# A minibinder against a DUF868 protein

Our target is a DUF868 domain-containing protein from flowering plants, and the sequence may represent just one domain. The site has two parts: an extended strand near the N-terminus, and a sheet face bearing aromatic, aliphatic and charged side chains.

Here is the target: MQSLSRSIRGQSLHEPPPFAEKITEDPVTTKTAQSTVTCVYLANIATCWRKVTIIWCKNLMNHSLSIRIDSLDGGFHYTCKIDLKPWHFWSKKGYKSFEVEGNQVEVYWDLRSAKFGGGPEPCSDFYVALVCDQEIVLLLGDMKKKAYKRTKSRPALVEALLYYKKENVFAKKSFATRVKFDENRKEHDIVVESSTSGSKDPEMWISIDGIVLIHVKNLQWKFRGNQTLQVNMQPVQVFWDVHDWLFSSPGTGHGLFIFKPGPPESESDHDRDGNGGIDSDHSSPYYSTQTSNSTSSDFCLFLHAYKIE

And here is our starting binder, 69 residues long: GYYLLEIDYELNGVPRTVYFDFSQSDYEDEELLKDLLRNFILRNMGLPPQFFWEVFYDILDFIRKFVGQ

Predicted complex (target, then binder):
Amino acid sequence: MQSLSRSIRGQSLHEPPPFAEKITEDPVTTKTAQSTVTCVYLANIATCWRKVTIIWCKNLMNHSLSIRIDSLDGGFHYTCKIDLKPWHFWSKKGYKSFEVEGNQVEVYWDLRSAKFGGGPEPCSDFYVALVCDQEIVLLLGDMKKKAYKRTKSRPALVEALLYYKKENVFAKKSFATRVKFDENRKEHDIVVESSTSGSKDPEMWISIDGIVLIHVKNLQWKFRGNQTLQVNMQPVQVFWDVHDWLFSSPGTGHGLFIFKPGPPESESDHDRDGNGGIDSDHSSPYYSTQTSNSTSSDFCLFLHAYKIE
Amino acid sequence: GYYLLEIDYELNGVPRTVYFDFSQSDYEDEELLKDLLRNFILRNMGLPPQFFWEVFYDILDFIRKFVGQ
Repeated sequence: MQSLSRSIRGQSLHEPPPFAEKITEDPVTTKTAQSTVTCVYLANIATCWRKVTIIWCKNLMNHSLSIRIDSLDGGFHYTCKIDLKPWHFWSKKGYKSFEVEGNQVEVYWDLRSAKFGGGPEPCSDFYVALVCDQEIVLLLGDMKKKAYKRTKSRPALVEALLYYKKENVFAKKSFATRVKFDENRKEHDIVVESSTSGSKDPEMWISIDGIVLIHVKNLQWKFRGNQTLQVNMQPVQVFWDVHDWLFSSPGTGHGLFIFKPGPPESESDHDRDGNGGIDSDHSSPYYSTQTSNSTSSDFCLFLHAYKIE
Repeated sequence: GYYLLEIDYELNGVPRTVYFDFSQSDYEDEELLKDLLRNFILRNMGLPPQFFWEVFYDILDFIRKFVGQ
């Protein structure tokens, strides 16, 4: 059995620490039944790393896209919202510009051919490009050549980093969604199924691409857990807590599933860990980002499962 | 208000220190705070998976006591 000892100290500050991993959402998390997908990027805009939050929303009639760029100190933000009403053809391809701390940021989008697979985020045949100083600092979607042609801008010198994605799903005891775990753009089907009714011990299954990879028995005790999977010979760590989804009253909470591509962290490299506990210089908030590799290291998918009536 | 946590831990005899920061408004939106904390742990602490939930709840309980007093 491995051992883990820990101690925690806290302090209050009047100003935010330099560079922090913050996830900021608009007040879109109302009780209105609105599907959302939130993506948080670090993008280099005007030579500075900035947090960029992309929110795709869907209600019964409309899709929308919200783009938020935080100020360097995190005290305020700049927001661009694009409403994609079905009856407004002209809104599906467009352009906006705004200033971010003295720098012009342009947003180009073309969603006219976008395919939506029942969720708020387009699956294919679109682009959304953020441009600053003739550089595409963030590029969403698969129509990349069209984005470069339209913007007449160069690729990012330093590629934006997606480090957090959150999806809200509404389901009674099962759901399906699609996810890309890496840059090769292969999309995977995720299916979660549970049996919590009646005379048998509750259980849950998680399938990827039609193959059951996780089977949790005695879910009343094992409602919170973890397992590392192999998906196309690539490891994916999975964490779950389904208590509030399956065993609580509707509307009191949600289930959580986290998919983190990449292997479990190993203890094999002291240099990666910053040379022990006597070296307080390793207090930098940037320390852990050095553990990432090119395909899996900085991305987590969060699925929030809400019980429907 | 802003808060900074220093988390010192030792995994198999190897000491490590990480820092987690959040604002008062993050704390007041508990679901956001939880997502921030879970993401932080996964990205920064390099834990074997079996410790993830244990560490999450330990830190969350500390935050509730430290800020919510």

The binder's first strand pairs with the target's N-terminal strand, while its second and third helices lie across the sheet. Every structure and binding effect I describe is computed, and none has been measured. We compare each mutant with the parent sequence, meaning the best design so far.

## The second helix and the paired strand

We begin with three swaps together, V14E, N39F and Q50R, and predicted affinity rises. The binder's Asn39 touches the target's Tyr164 and Phe302; phenylalanine also reaches Tyr163 and Cys300, plausibly a better match for this aromatic patch. Binder position 50 gives up a hydrogen bond to the target's Gln2 but still rests against it, and position 14 has no steady contact either way. We cannot divide the credit, and all three swaps carry forward.

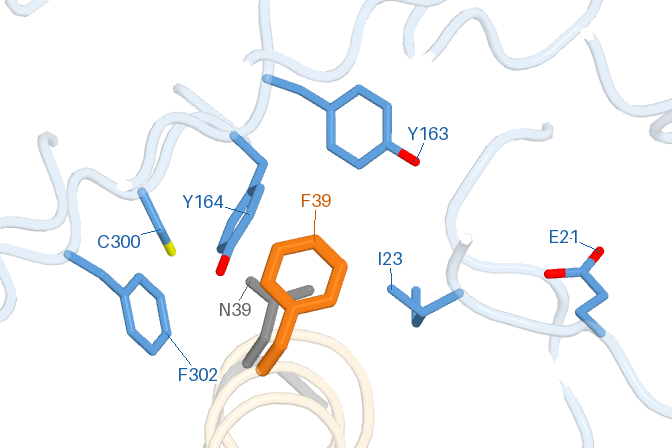
N39F, with the old side chain gray, the new one orange and target residues blue, including Ile23, Tyr163, Tyr164, Cys300 and Phe302. In every panel, a dashed line is a polar contact in that particular model; a bond that most other predictions lack is treated as absent in the text.

Next comes E31G, and predicted affinity falls sharply. The binder's Glu31 hydrogen-bonds to the target's His254 and lies against it, whereas the mutant has no reliable docked structure. Glycine removes that side chain and also favors helices poorly, so it may loosen the second helix. We keep glutamate.

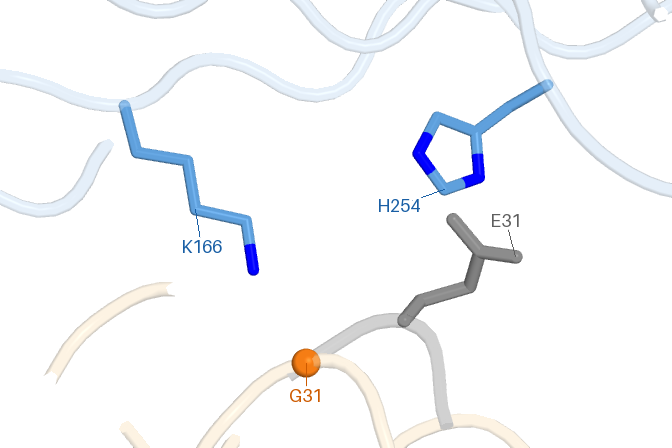
E31G beside the target's Lys166 and His254.

With L5F and L36F together, the binder is predicted to bind far worse. Its Leu5 sits against the target's Ile8, while its Leu36 has no steady target contact. The mutant cannot be placed with confidence. Either ring might crowd the interface or the binder's own core, and we drop both.

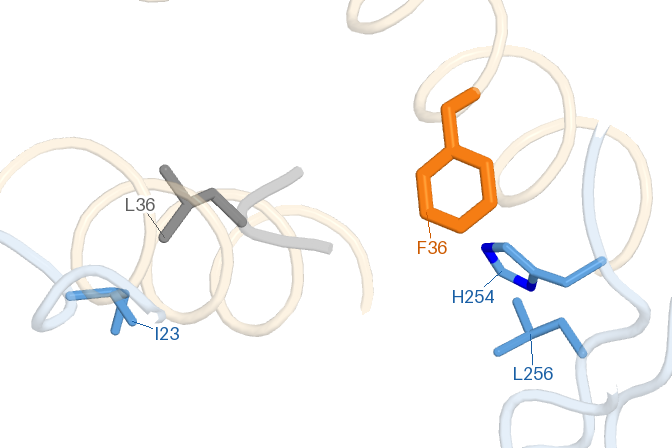
L36F overlaid on the parent's pose, near the target's Ile23, His254 and Leu256.

Pairing G1S with F39R is predicted to diminish binding greatly, leaving no dependable pose. The binder's Gly1 only grazes the target's Leu13, but its Phe39 lies among the target's Tyr163, Tyr164, Cys300 and Phe302. That patch accommodates neutral asparagine and phenylalanine, so I suspect the long, charged arginine, though serine is not cleared. Neither stays.

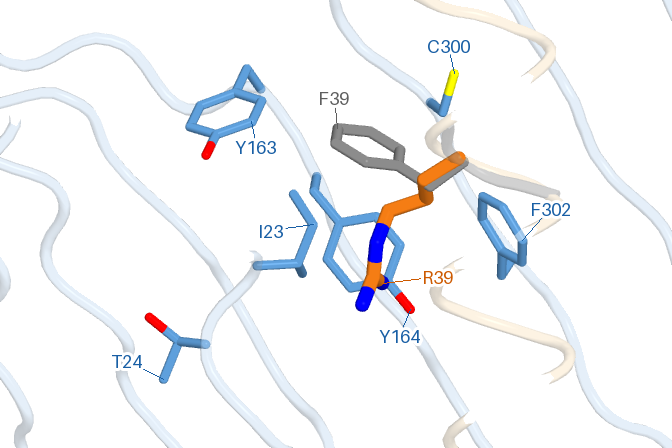
F39R overlaid on the parent's pose, with the target's Tyr163, Tyr164, Cys300 and Phe302.

Now take N12D with S25E: predicted affinity increases. Yet the binder's Asn12 touches the target's Gln2 and hydrogen-bonds to the backbone of Ser3, and aspartate keeps none of this. Binder position 25 has no steady contact before or after. Elsewhere, the binder's Leu36 meets the target's Lys22, and its Phe39 leaves the target's Phe302. These contacts don't explain the gain, but both swaps join the parent sequence.

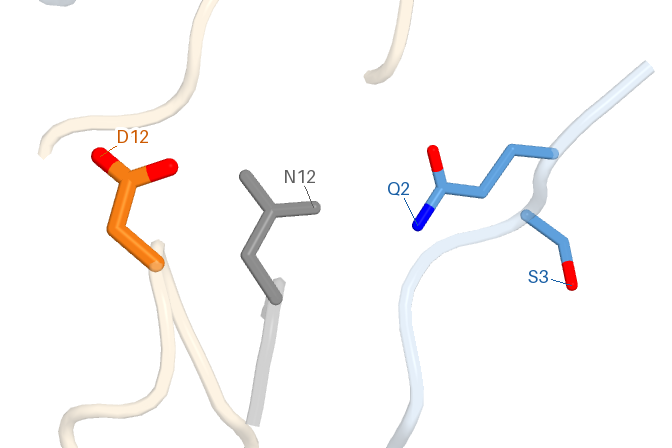
N12D near the target's Gln2 and Ser3.

## Side chains facing the strand and the sheet

I59F, in the binder's third helix, leaves predicted affinity essentially unchanged. Isoleucine and phenylalanine both rest on the target's Ile8, so this position appears to tolerate a larger hydrophobic group without profiting from it. The parent sequence keeps isoleucine.

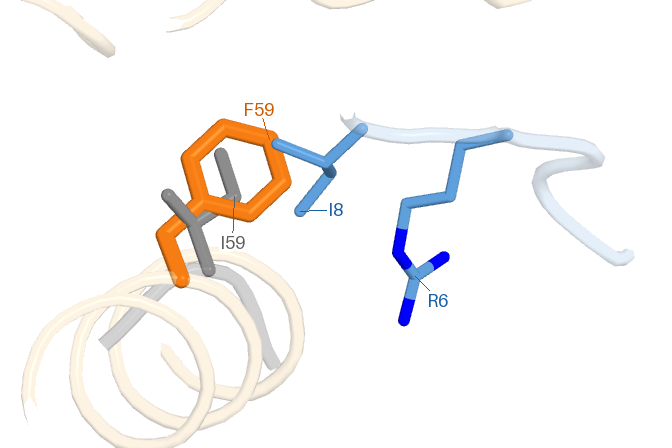
I59F with the target's Arg6 and Ile8.

What about L36P? It scores far below the parent sequence, with no trustworthy pose. The binder's Leu36 now touches the target's Lys22, but that contact is absent in the starting design. More likely, proline, which lacks a backbone NH, disrupts the helix presenting the binder's Asp35, Arg38 and Phe39. Leucine stays.

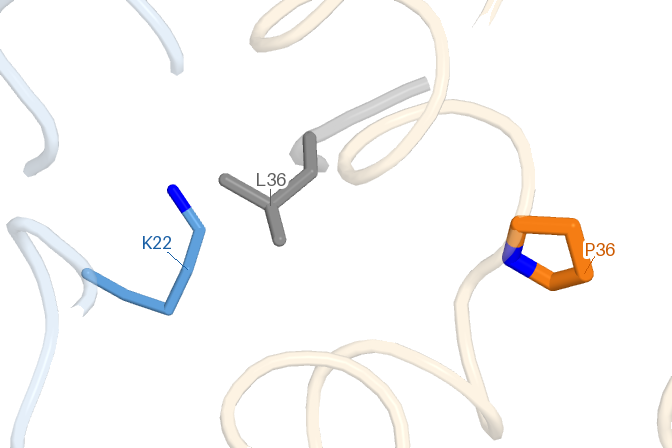
L36P overlaid on the parent's pose, beside the target's Lys22.

For L5K, predicted affinity decreases steeply, and the binder's placement again becomes uncertain. Its Leu5 makes a nonpolar contact with the target's Ile8, where lysine would bring a charge. Together with the earlier phenylalanine mutant, this suggests a need for a medium-sized hydrophobic residue, although only lysine is tested alone. We retain leucine.

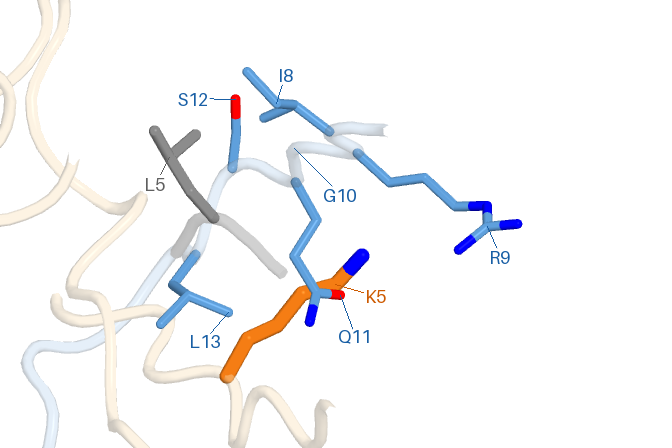
L5K overlaid on the parent's pose, along the target's strand from Ile8 to Leu13.

R38W is predicted to bind far worse. At this binder position, tryptophan touches the target's Leu256, Ile258 and Phe302, just as arginine does. The neighbors shift, however: the binder's Asp35, Phe39 and Leu42 lose the target's Phe302, Cys300 and Lys260, respectively, while its Glu31 picks up the target's Tyr306. Perhaps arginine's slender, flexible chain lets the helix settle where a rigid double ring cannot. Arginine remains.

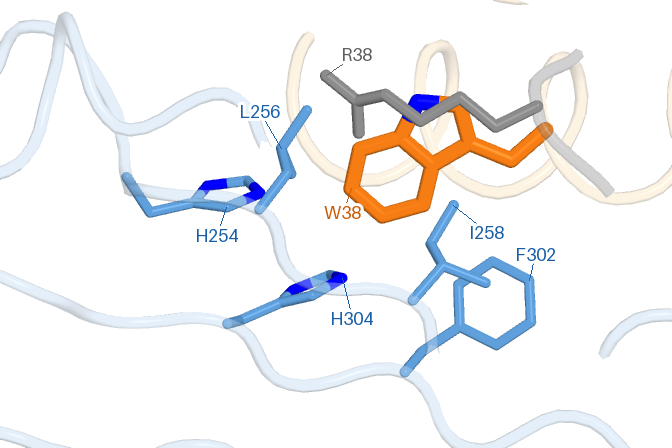
R38W against the target's His254, Leu256, Ile258, Phe302 and His304.

## The third helix

Reversing a charge with K65E is predicted to boost binding. Neither side chain touches the target steadily. Farther along the interface, the binder's Trp53 gains a hydrogen bond to the backbone of the target's Trp240, and its Tyr57 gains one to the target's Arg224, while its Leu36 leaves the target's Lys22. The effect is presumably indirect, perhaps electrostatic, given the target's nearby arginines. Glu65 enters the parent sequence.

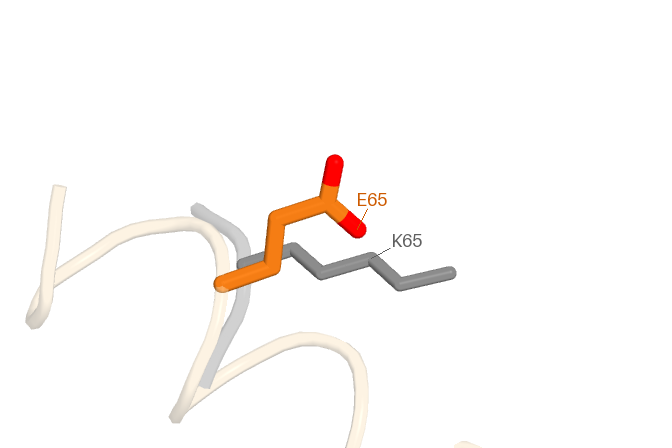
K65E, with no target residue close enough to draw.

With Y57W, predicted affinity falls. The binder's Tyr57 hydrogen-bonds to the target's Arg224 and Asp241; tryptophan still leans on Arg224 but makes neither bond. The binder's Trp53 and Glu54 also lose hydrogen bonds to the target's backbone. Tyrosine's hydroxyl can both donate and accept, which probably suits this oppositely charged pair, and we keep it.

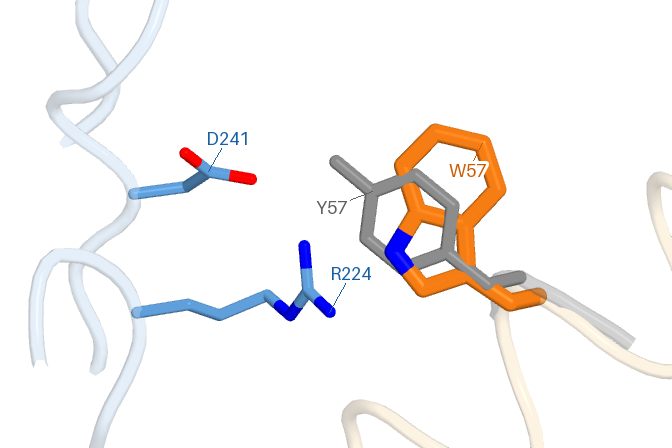
Y57W beside the target's Arg224 and Asp241.

## The first strand and the interface rim

The combination of Y2K and F51Y scores below the parent sequence. Lysine at binder position 2 preserves backbone pairing with the target's Leu13, but loses the tyrosine ring's packing against Leu13, Glu15 and Pro16. At binder position 51, tyrosine keeps the target's Leu4 and loses Ser3. Either loss could matter, and neither swap is kept.

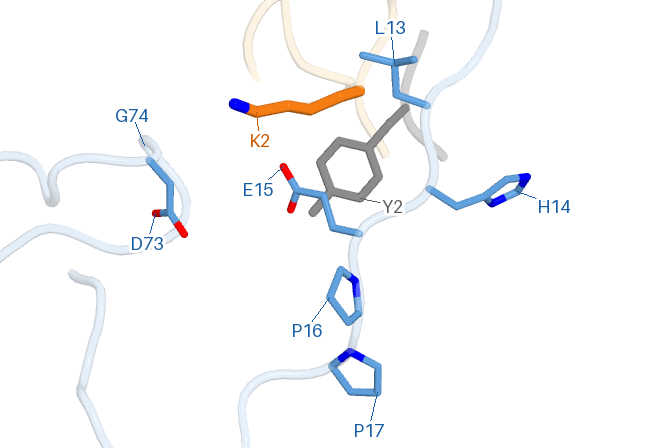
Y2K near the target's Leu13, His14, Glu15, Pro16 and Pro17.

Another charge reversal, E28K, scores level with the parent sequence. This residue in the binder's first helix has no steady target contact in either form, which fits its indifference. The binder's Pro48 newly touches the target's Glu265, to no evident benefit, so glutamate stays.

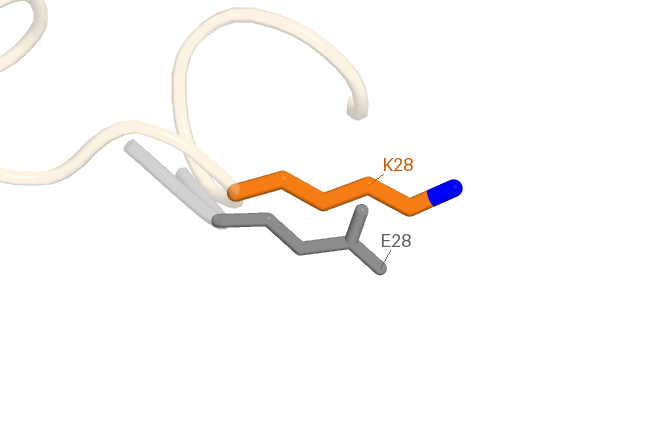
E28K, with no target residue within drawing range.

When E6V comes with G46R, predicted affinity decreases. Valine at binder position 6 keeps the backbone pairing and touches the target's Arg9, but cannot make glutamate's salt bridge to it. The binder's new Arg46 forms a salt bridge with the target's Glu265, which glycine only brushes. That seems insufficient to offset the losses, which include hydrogen bonds from the binder's Trp53 and Glu54. We discard both swaps.

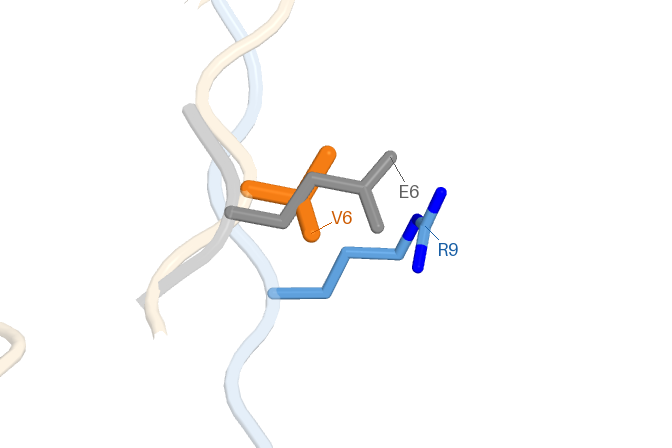
E6V beside the target's Arg9.

The mutant carrying E6L, D8N and G46N is predicted to bind worse. Backbone pairing survives, but binder positions 6 and 8 both lose their salt bridges to the target's Arg9. Asparagine at binder position 46, like glycine, hardly reaches the target's Glu265. Lost charge pairing would explain this mutant and the previous one, but both also replace the binder's Gly46, whose flexibility may matter to its loop. The parent sequence stands.

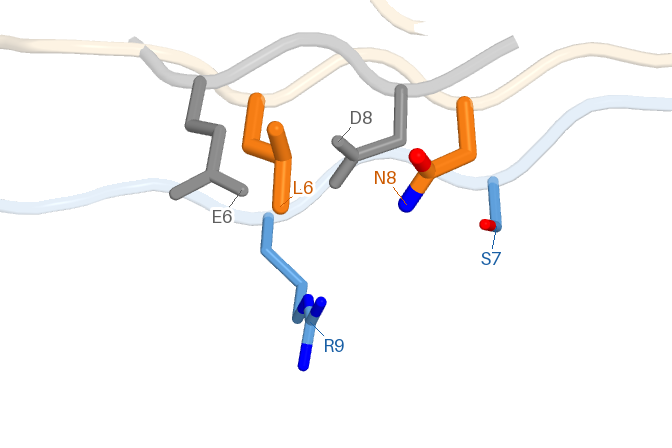
D8N and E6L with the target's Ser7 and Arg9.

Combining L4V, D29H and F52W is predicted to diminish binding sharply. The binder's Leu4 pairs with the backbone of the target's Gln11 and touches Gln11 and Leu13; valine loses all this and merely skims Arg9 as the pose shifts. Tryptophan at binder position 52 retains phenylalanine's contacts with the target's Phe239 and Ile258, and binder position 29 has no steady contact either way. Strand pairing looks disturbed, but the bulkier ring could be what moves the binder. None is retained.

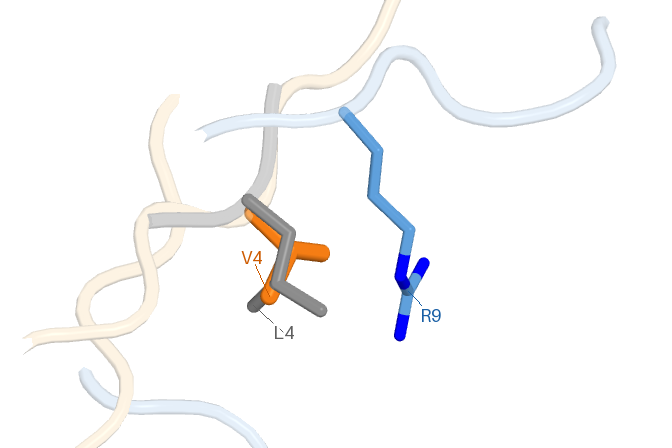
L4V near the target's Arg9, with the old binder overlaid on the new pose.

## The whole interface

Our best design is therefore the K65E mutant, which also carries N12D, V14E, S25E, N39F and Q50R. It is predicted to bind far better than the starting design, with a confidently modelled interface.

Its sequence is: GYYLLEIDYELDGEPRTVYFDFSQEDYEDEELLKDLLRFFILRNMGLPPRFFWEVFYDILDFIREFVGQ

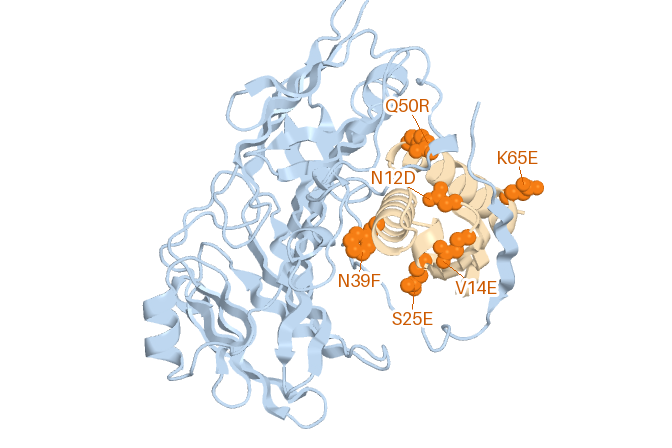
The final complex, with the target pale blue, the binder pale orange and side chains that differ from the start as orange spheres.

So what does this target want? Along its N-terminal strand, the predictions favor continuous backbone pairing, with the binder's Tyr2 and Leu4 against the target's Leu13, its Leu5 and a hydrophobic residue at 59 against the target's Ile8, and its acidic Glu6 and Asp8 facing the target's Arg9. The binder's Glu54 and Asp58 similarly meet the target's Arg6.

On the sheet, they favor a well-formed second helix carrying Glu31, a flexible Arg38 and probably an aromatic residue at 39 for the target's Tyr163 and Tyr164. The binder's Leu42, Phe52 and Trp53 cover the target's Phe239, while its Tyr57 supplies a hydroxyl for the target's Arg224 and Asp241. Acidic residues at binder positions 12, 14, 25 and 65 accompany the predicted gains without steady contact, though only Glu65 is tested alone.

The predictions argue against glycine at binder position 31, proline at 36, lysine at 5 and tryptophan at 38 or 57. Less directly, they disfavor arginine at 39 and removing the acids that face the target's Arg9.